Student: The site on this anti-sigma factor antagonist from Prevotella sp. mixes greasy leucines and a phenylalanine with glycines, serines and positive charges. How does a small protein cover such a surface without stranding polar groups away from water?

The target is: MFKITLSEQTEKLVFILVGDLDNAASPEAARGFEPVFERTDCNVLIDCTELNYISSSGLRILLNLYKHTHANHHWVTLKGMSNEVREVLVLGGFLQLFLTED

The starting 66-residue minibinder is: SPEEEEVRAVLRVLEEIKRRAAEDPGFTPEDAIDMFLTAMFKLRYVSPEMKQELGKEFPKTLLEIS

A model of the two together, with the target as the first chain:
């Protein structure tokens, strides 16, 4: 089960992820993140507090967010990652692409 | 040493990823991510610090094949 919510879009785009971002959820996640690709002027915060799992397709989505924001001199922050999700990002080298918050 | 053998194994996986990306039109970035993470999760003797260093090599490769 997966849910993505755009919870703020004033100074920055804030998304809340809930559940498992697996291959089956990836189309929904990609649709949910579409507002990011419609802009070049904002930073992105992704609240991962309730995110339990991320697959290779999910990591590809995060890479695409990085590519877009970085090209526009903006960044993505990942907030509240579990140790399990953080380990996946560290081992894949993805964590260095993002700012992080607890 | 076992650590050196594990490091070499990961580097071979990176080279295989590059080869498949160049030669196999059906090879996706998701496949590359799966291959790399599988190799990294198998590491037993490599220190956490070395795991982090090895991990840093993968986004470079992934961006080249994307």

Tutor: We can judge each candidate against the baseline, the best design so far. All structures and binding outcomes here are predictions, with no measured affinities behind them.

Student: What about D34Y with G55Q? Binder Asp34, in helix 2, hydrogen-bonds to target Ser56, while Gly55, in helix 3, grazes target Val90 through Gly93.

Tutor: That candidate is predicted to bind far worse. No reliable pose emerges. Either larger side chain might crowd the interface, but their effects can't be separated.

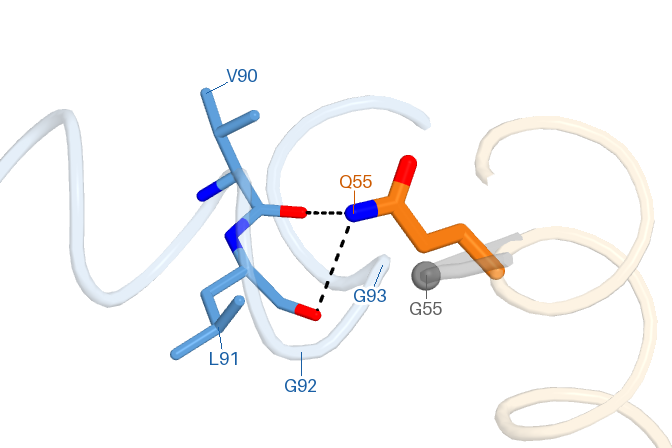
G55Q beside target Val90, Leu91, Gly92 and Gly93, with the old side chain gray, the new one orange and target residues blue. Throughout, dashed lines are the polar contacts of just the one model drawn; a bond that most other predictions lack is treated as absent in the text.

Student: And P59E? Binder Pro59, in helix 3, rests against target Gly93.

Tutor: It comes out far behind in the prediction, with no trustworthy placement of the binder. Glutamate probably pays heavily for shedding water beside this largely nonpolar patch.

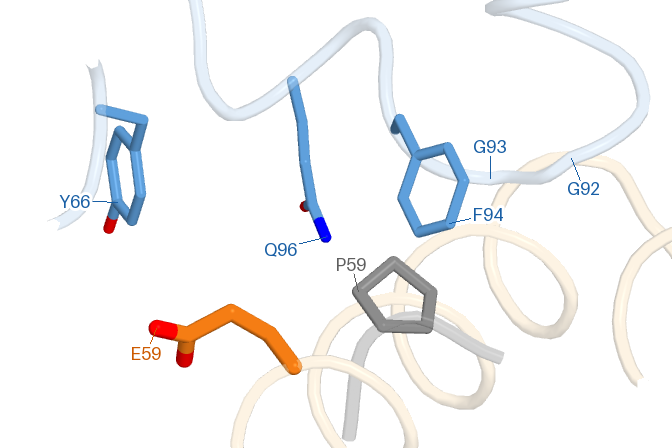
P59E with target Tyr66, Gly92, Gly93, Phe94 and Gln96.

Student: What of P29W with K56N? Binder Pro29, in helix 2, meets target Arg60, and Lys56, in helix 3, meets target Gln96.

Tutor: Predicted binding is much worse. Tryptophan reaches target Arg60, Leu63 and Lys67, but asparagine only skims Gly93 and Gln96, and binder Leu63 loses target Leu63. The wider reach may not repay those losses, though neither replacement can be blamed alone.

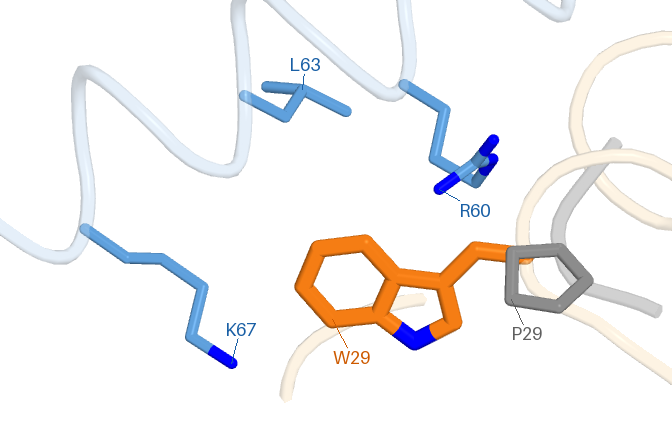
P29W with target Arg60, Leu63 and Lys67.

Student: Binder Leu63, in helix 3, lies against target Leu63 and Lys67. What does L63T do?

Tutor: It is predicted to bind worse. Threonine keeps no lasting contact with the target, probably because it is too short and polar to cover the hydrocarbon that leucine reaches.

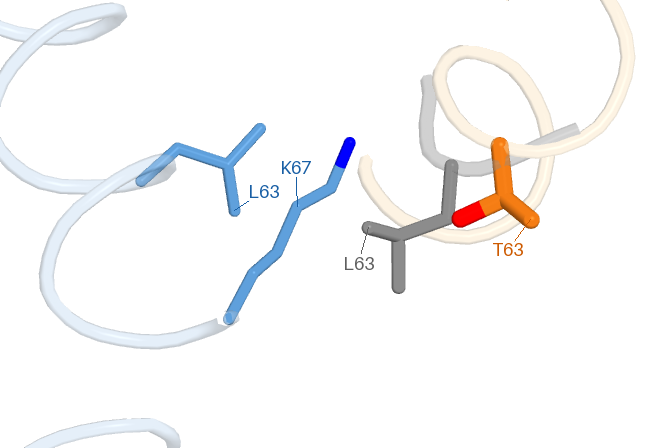
L63T with target Leu63 and Lys67.

Student: How about E30Q with I33V, in helix 2? Binder Glu30 touches target Ser56 and Ser57 and forms a salt bridge with Arg60. Binder Ile33 nestles among target Ser56, Leu59, Arg60 and Phe94.

Tutor: The pair falls far behind in the prediction and has no dependable pose. Glutamine removes a complementary charge and valine removes a carbon from the packing. Either loss, or both, could matter.

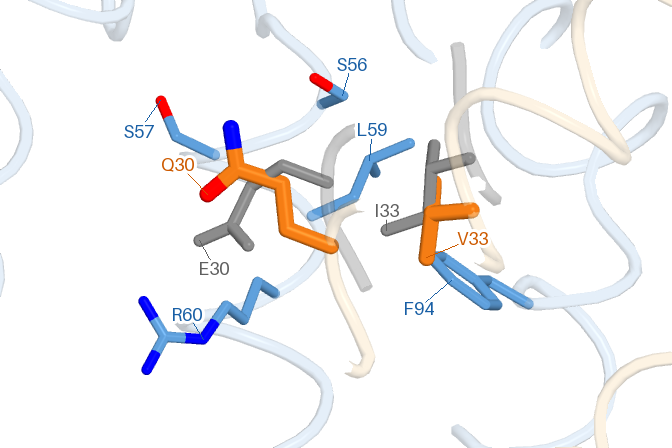
I33V and E30Q with target Ser56, Ser57, Leu59, Arg60 and Phe94.

Student: And L14H with Q52E? Binder Leu14, in helix 1, has no persistent target contact, and Gln52, in helix 3, just brushes target Val90.

Tutor: This candidate is predicted to bind better, so both replacements enter the baseline. Neither new residue holds a target contact. Elsewhere, binder Pro59 gains target Leu97, binder Leu63 gains target Tyr66, and binder Ser66 hydrogen-bonds to target Lys67, while binder Phe58 loses target Phe94. Helix 3 may settle differently, but direct contacts don't explain the gain or show which replacement matters.

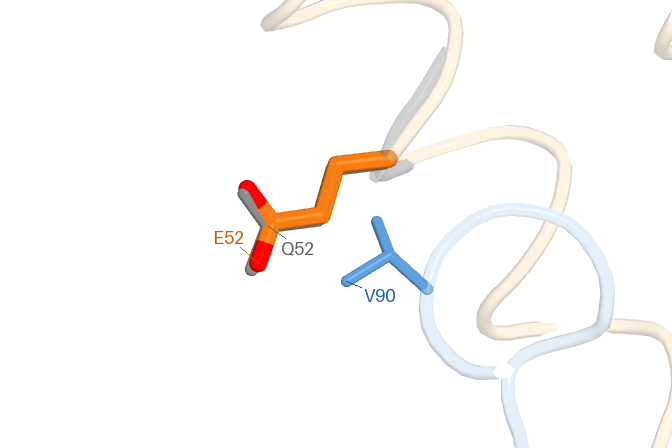
Q52E with target Val90.

Student: Binder Pro59 now touches target Gly93 and Leu97. What happens with P59M?

Tutor: It comes out ahead in the prediction and joins the baseline. Methionine keeps both contacts and adds target Phe94. Its flexible, nonpolar chain plausibly fills this patch without glutamate's cost of burying charge. That apparently outweighs losses elsewhere: binder Phe36 leaves target Gly92, the two Leu63 residues part, and binder Lys56 loses a backbone hydrogen bond to target Gln96.

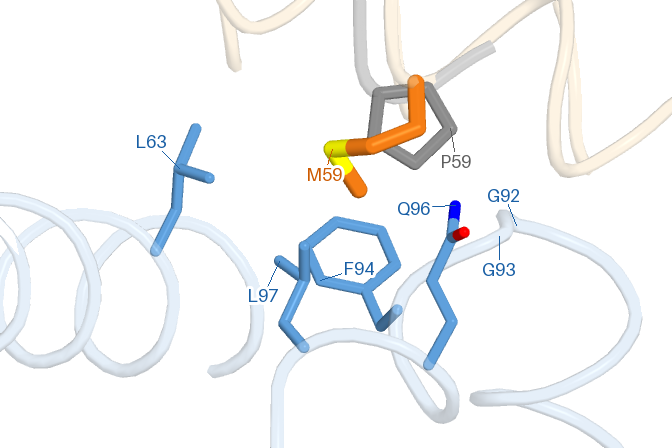
P59M with target Leu63, Gly93, Phe94 and Leu97.

Student: What about F41R with M59I? Binder Phe41, in helix 2, covers target Val88 and Leu91, and Met59 covers target Gly93, Phe94 and Leu97.

Tutor: Together they are predicted to bind worse. Isoleucine keeps methionine's partners, while arginine hardly reaches Val88 and Leu91. Binder Lys51 and Phe58 lose contacts, although Phe36 and Leu63 regain some. A charge beside greasy residues is a plausible cause, but isoleucine's branched shape could contribute.

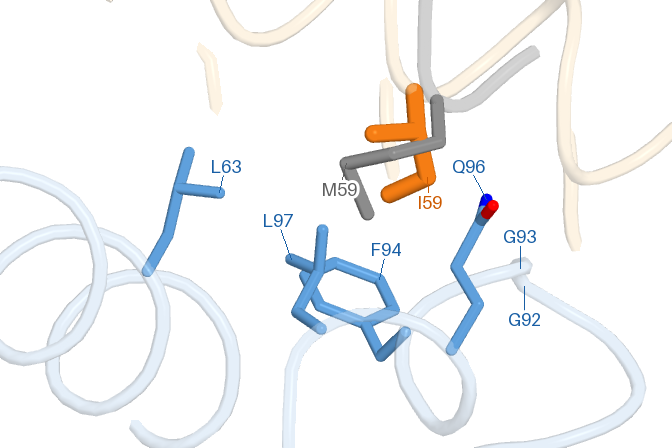
M59I with target Leu63, Gly93, Phe94 and Leu97.

Student: And I33R with L63Y? Binder Ile33 still sits among target Ser56, Leu59, Arg60 and Phe94, and binder Leu63 now meets target Tyr66 and Lys67.

Tutor: The prediction puts this far behind the baseline, without a credible pose. Arginine would bring positive charge into a partly greasy hollow beside target Arg60, which seems unfavorable. Tyrosine's bulk may also interfere.

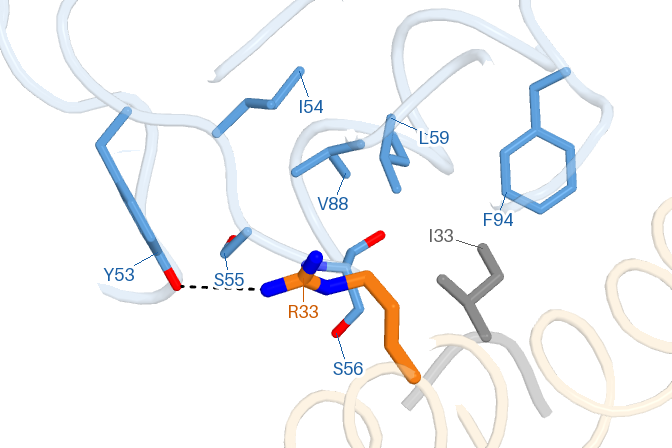
I33R with target Tyr53, Ile54, Ser56, Leu59, Val88 and Phe94.

Student: What does F41L do, given binder Phe41's contact with target Val88 and Leu91?

Tutor: It comes out about level in the prediction, so the baseline keeps phenylalanine. Leucine holds Leu91 but loses Val88, and binder Glu30 slips off target Ser57. The aromatic ring appears dispensable.

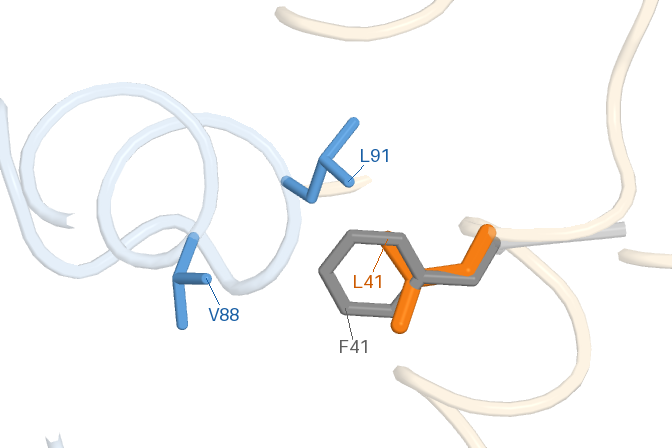
F41L with target Val88 and Leu91.

Student: Suppose F41L comes with L37R. Binder Leu37, in helix 2, leans on target Leu91, as Phe41 does.

Tutor: That is predicted to bind far worse. Arginine trades the Leu91 packing for a hydrogen bond to the backbone of target Ile54, and binder Leu41 now only grazes Leu91. Since F41L alone changes little, L37R is the likely cause. The new bond apparently can't pay for lost packing and a partly buried charge.

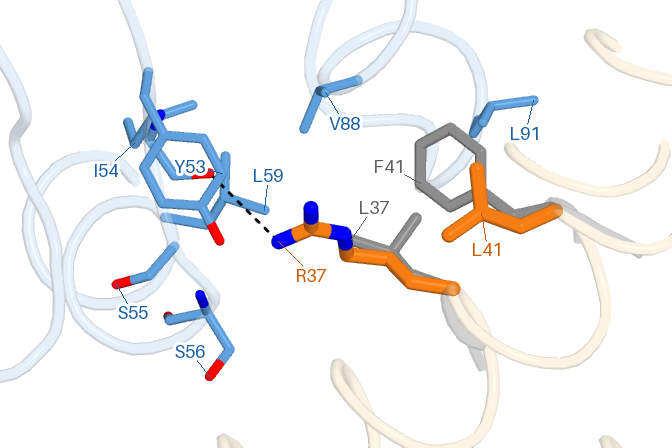
L37R and F41L with target Ile54, Ser56, Leu59, Val88 and Leu91.

Student: How about D34N, where binder Asp34 hydrogen-bonds to target Ser56?

Tutor: Predicted binding is essentially unchanged, and Asp34 stays. Asparagine also bonds to Ser56, suggesting that the negative charge isn't needed.

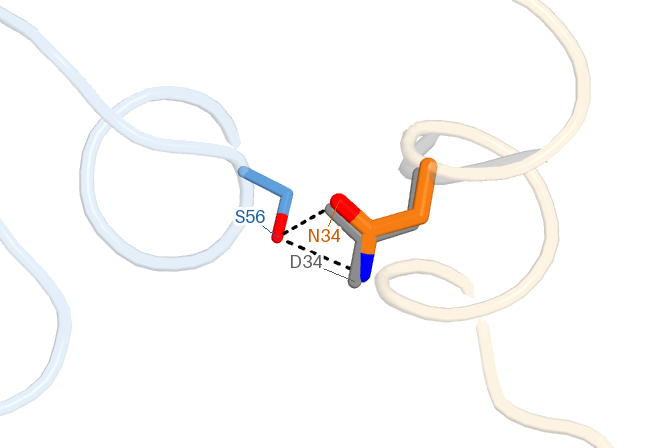
D34N with target Ser56.

Student: And F41M, replacing the binder's ring against target Val88 and Leu91?

Tutor: It roughly ties with the baseline in the prediction and isn't kept. Methionine touches both only lightly, and binder Glu30 again loses target Ser57. Close packing at position 41 seems optional among these nonpolar side chains.

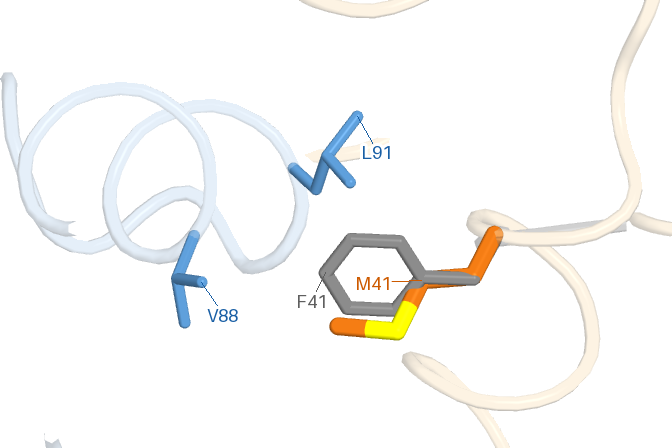
F41M with target Val88 and Leu91.

Student: What about G55A? Binder Gly55 skims target Val90 through Gly93.

Tutor: It is predicted to bind about as well, so glycine remains. Alanine makes the same faint contacts, while binder Phe58 loses target Gly92. There seems to be room for a methyl group, but no reward for it.

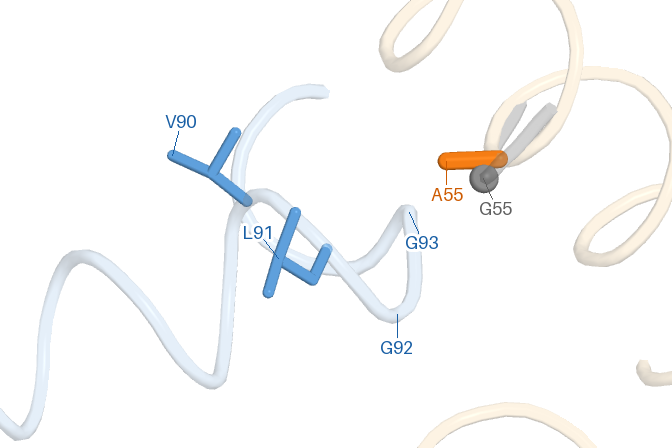
G55A with target Val90, Leu91, Gly92 and Gly93.

Student: And D34Q, lengthening the binder side chain that bonds to target Ser56?

Tutor: The prediction is about even, and the baseline stands. Glutamine merely brushes Ser56, and binder Glu30 loses target Ser57. The hydrogen bond itself thus looks dispensable, so its loss alone probably doesn't explain the result for D34Y with G55Q.

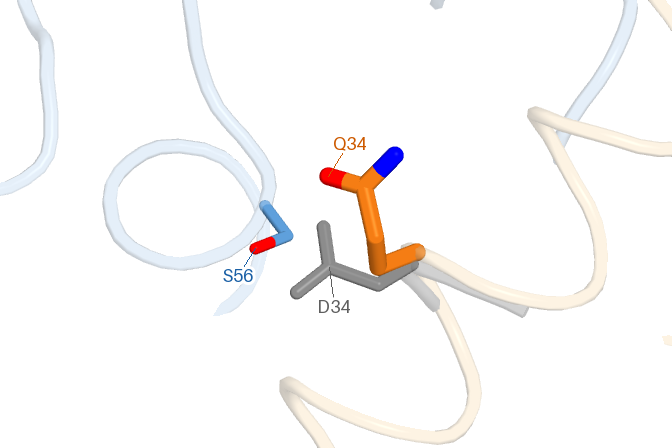
D34Q with target Ser56.

Student: What of M40Y with M59T? Binder Met40, in helix 2, touches target Leu91, and Met59 lies across target Gly93, Phe94 and Leu97.

Tutor: This candidate comes out far behind in the prediction. Tyrosine keeps Leu91 and hydrogen-bonds to its backbone. Threonine bonds to the backbone of target Gly92 and Gly93 and keeps Leu97, but loses Phe94. Binder Phe41, Lys51 and Phe58 lose contacts too. The added bonds seem a poor exchange for nonpolar packing, though either replacement could be responsible.

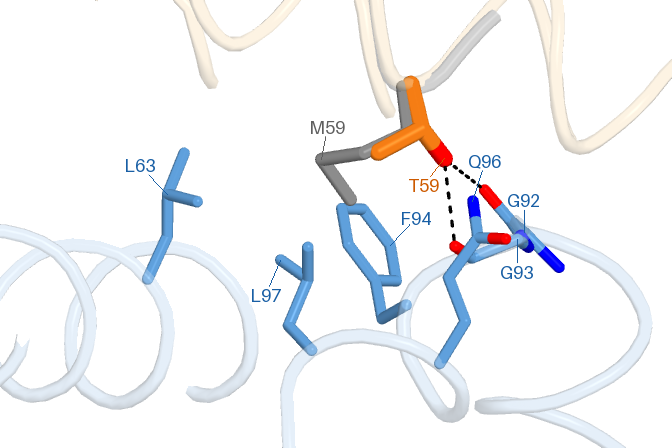
M59T with target Gly92, Gly93, Phe94 and Leu97.

Student: Which design is best overall?

Tutor: The one carrying L14H, Q52E and P59M, which has a confidently modelled interface and is predicted to bind far better than the start.

Its sequence is: SPEEEEVRAVLRVHEEIKRRAAEDPGFTPEDAIDMFLTAMFKLRYVSPEMKEELGKEFMKTLLEIS

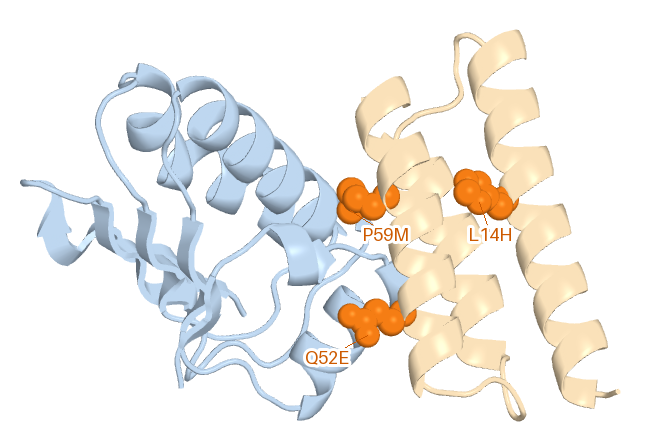
The whole final complex, with the target pale blue, the binder pale orange and side chains that differ from the start as orange spheres.

Student: So what does this target want from a binder?

Tutor: The predictions favor nonpolar coverage from helices 2 and 3. The clearest cases are binder Met59 over target Gly93, Phe94 and Leu97, binder Leu37 on target Leu91, and binder Leu63 against target Tyr66 and Lys67. They also favor keeping binder Ile33 against target Leu59 and Phe94, Glu30 paired with target Arg60, and Met40 on target Leu91, though that evidence comes from paired replacements. Likewise, binder His14 and Glu52 are supported only as a pair.

Other binder positions are more forgiving: 41 accepts phenylalanine, leucine or methionine, 34 accepts aspartate, asparagine or glutamine, and 55 accepts glycine or alanine. The predictions argue against glutamate at 59, arginine at 37 and threonine at 63, and more tentatively against giving up greasy contacts to gain backbone hydrogen bonds.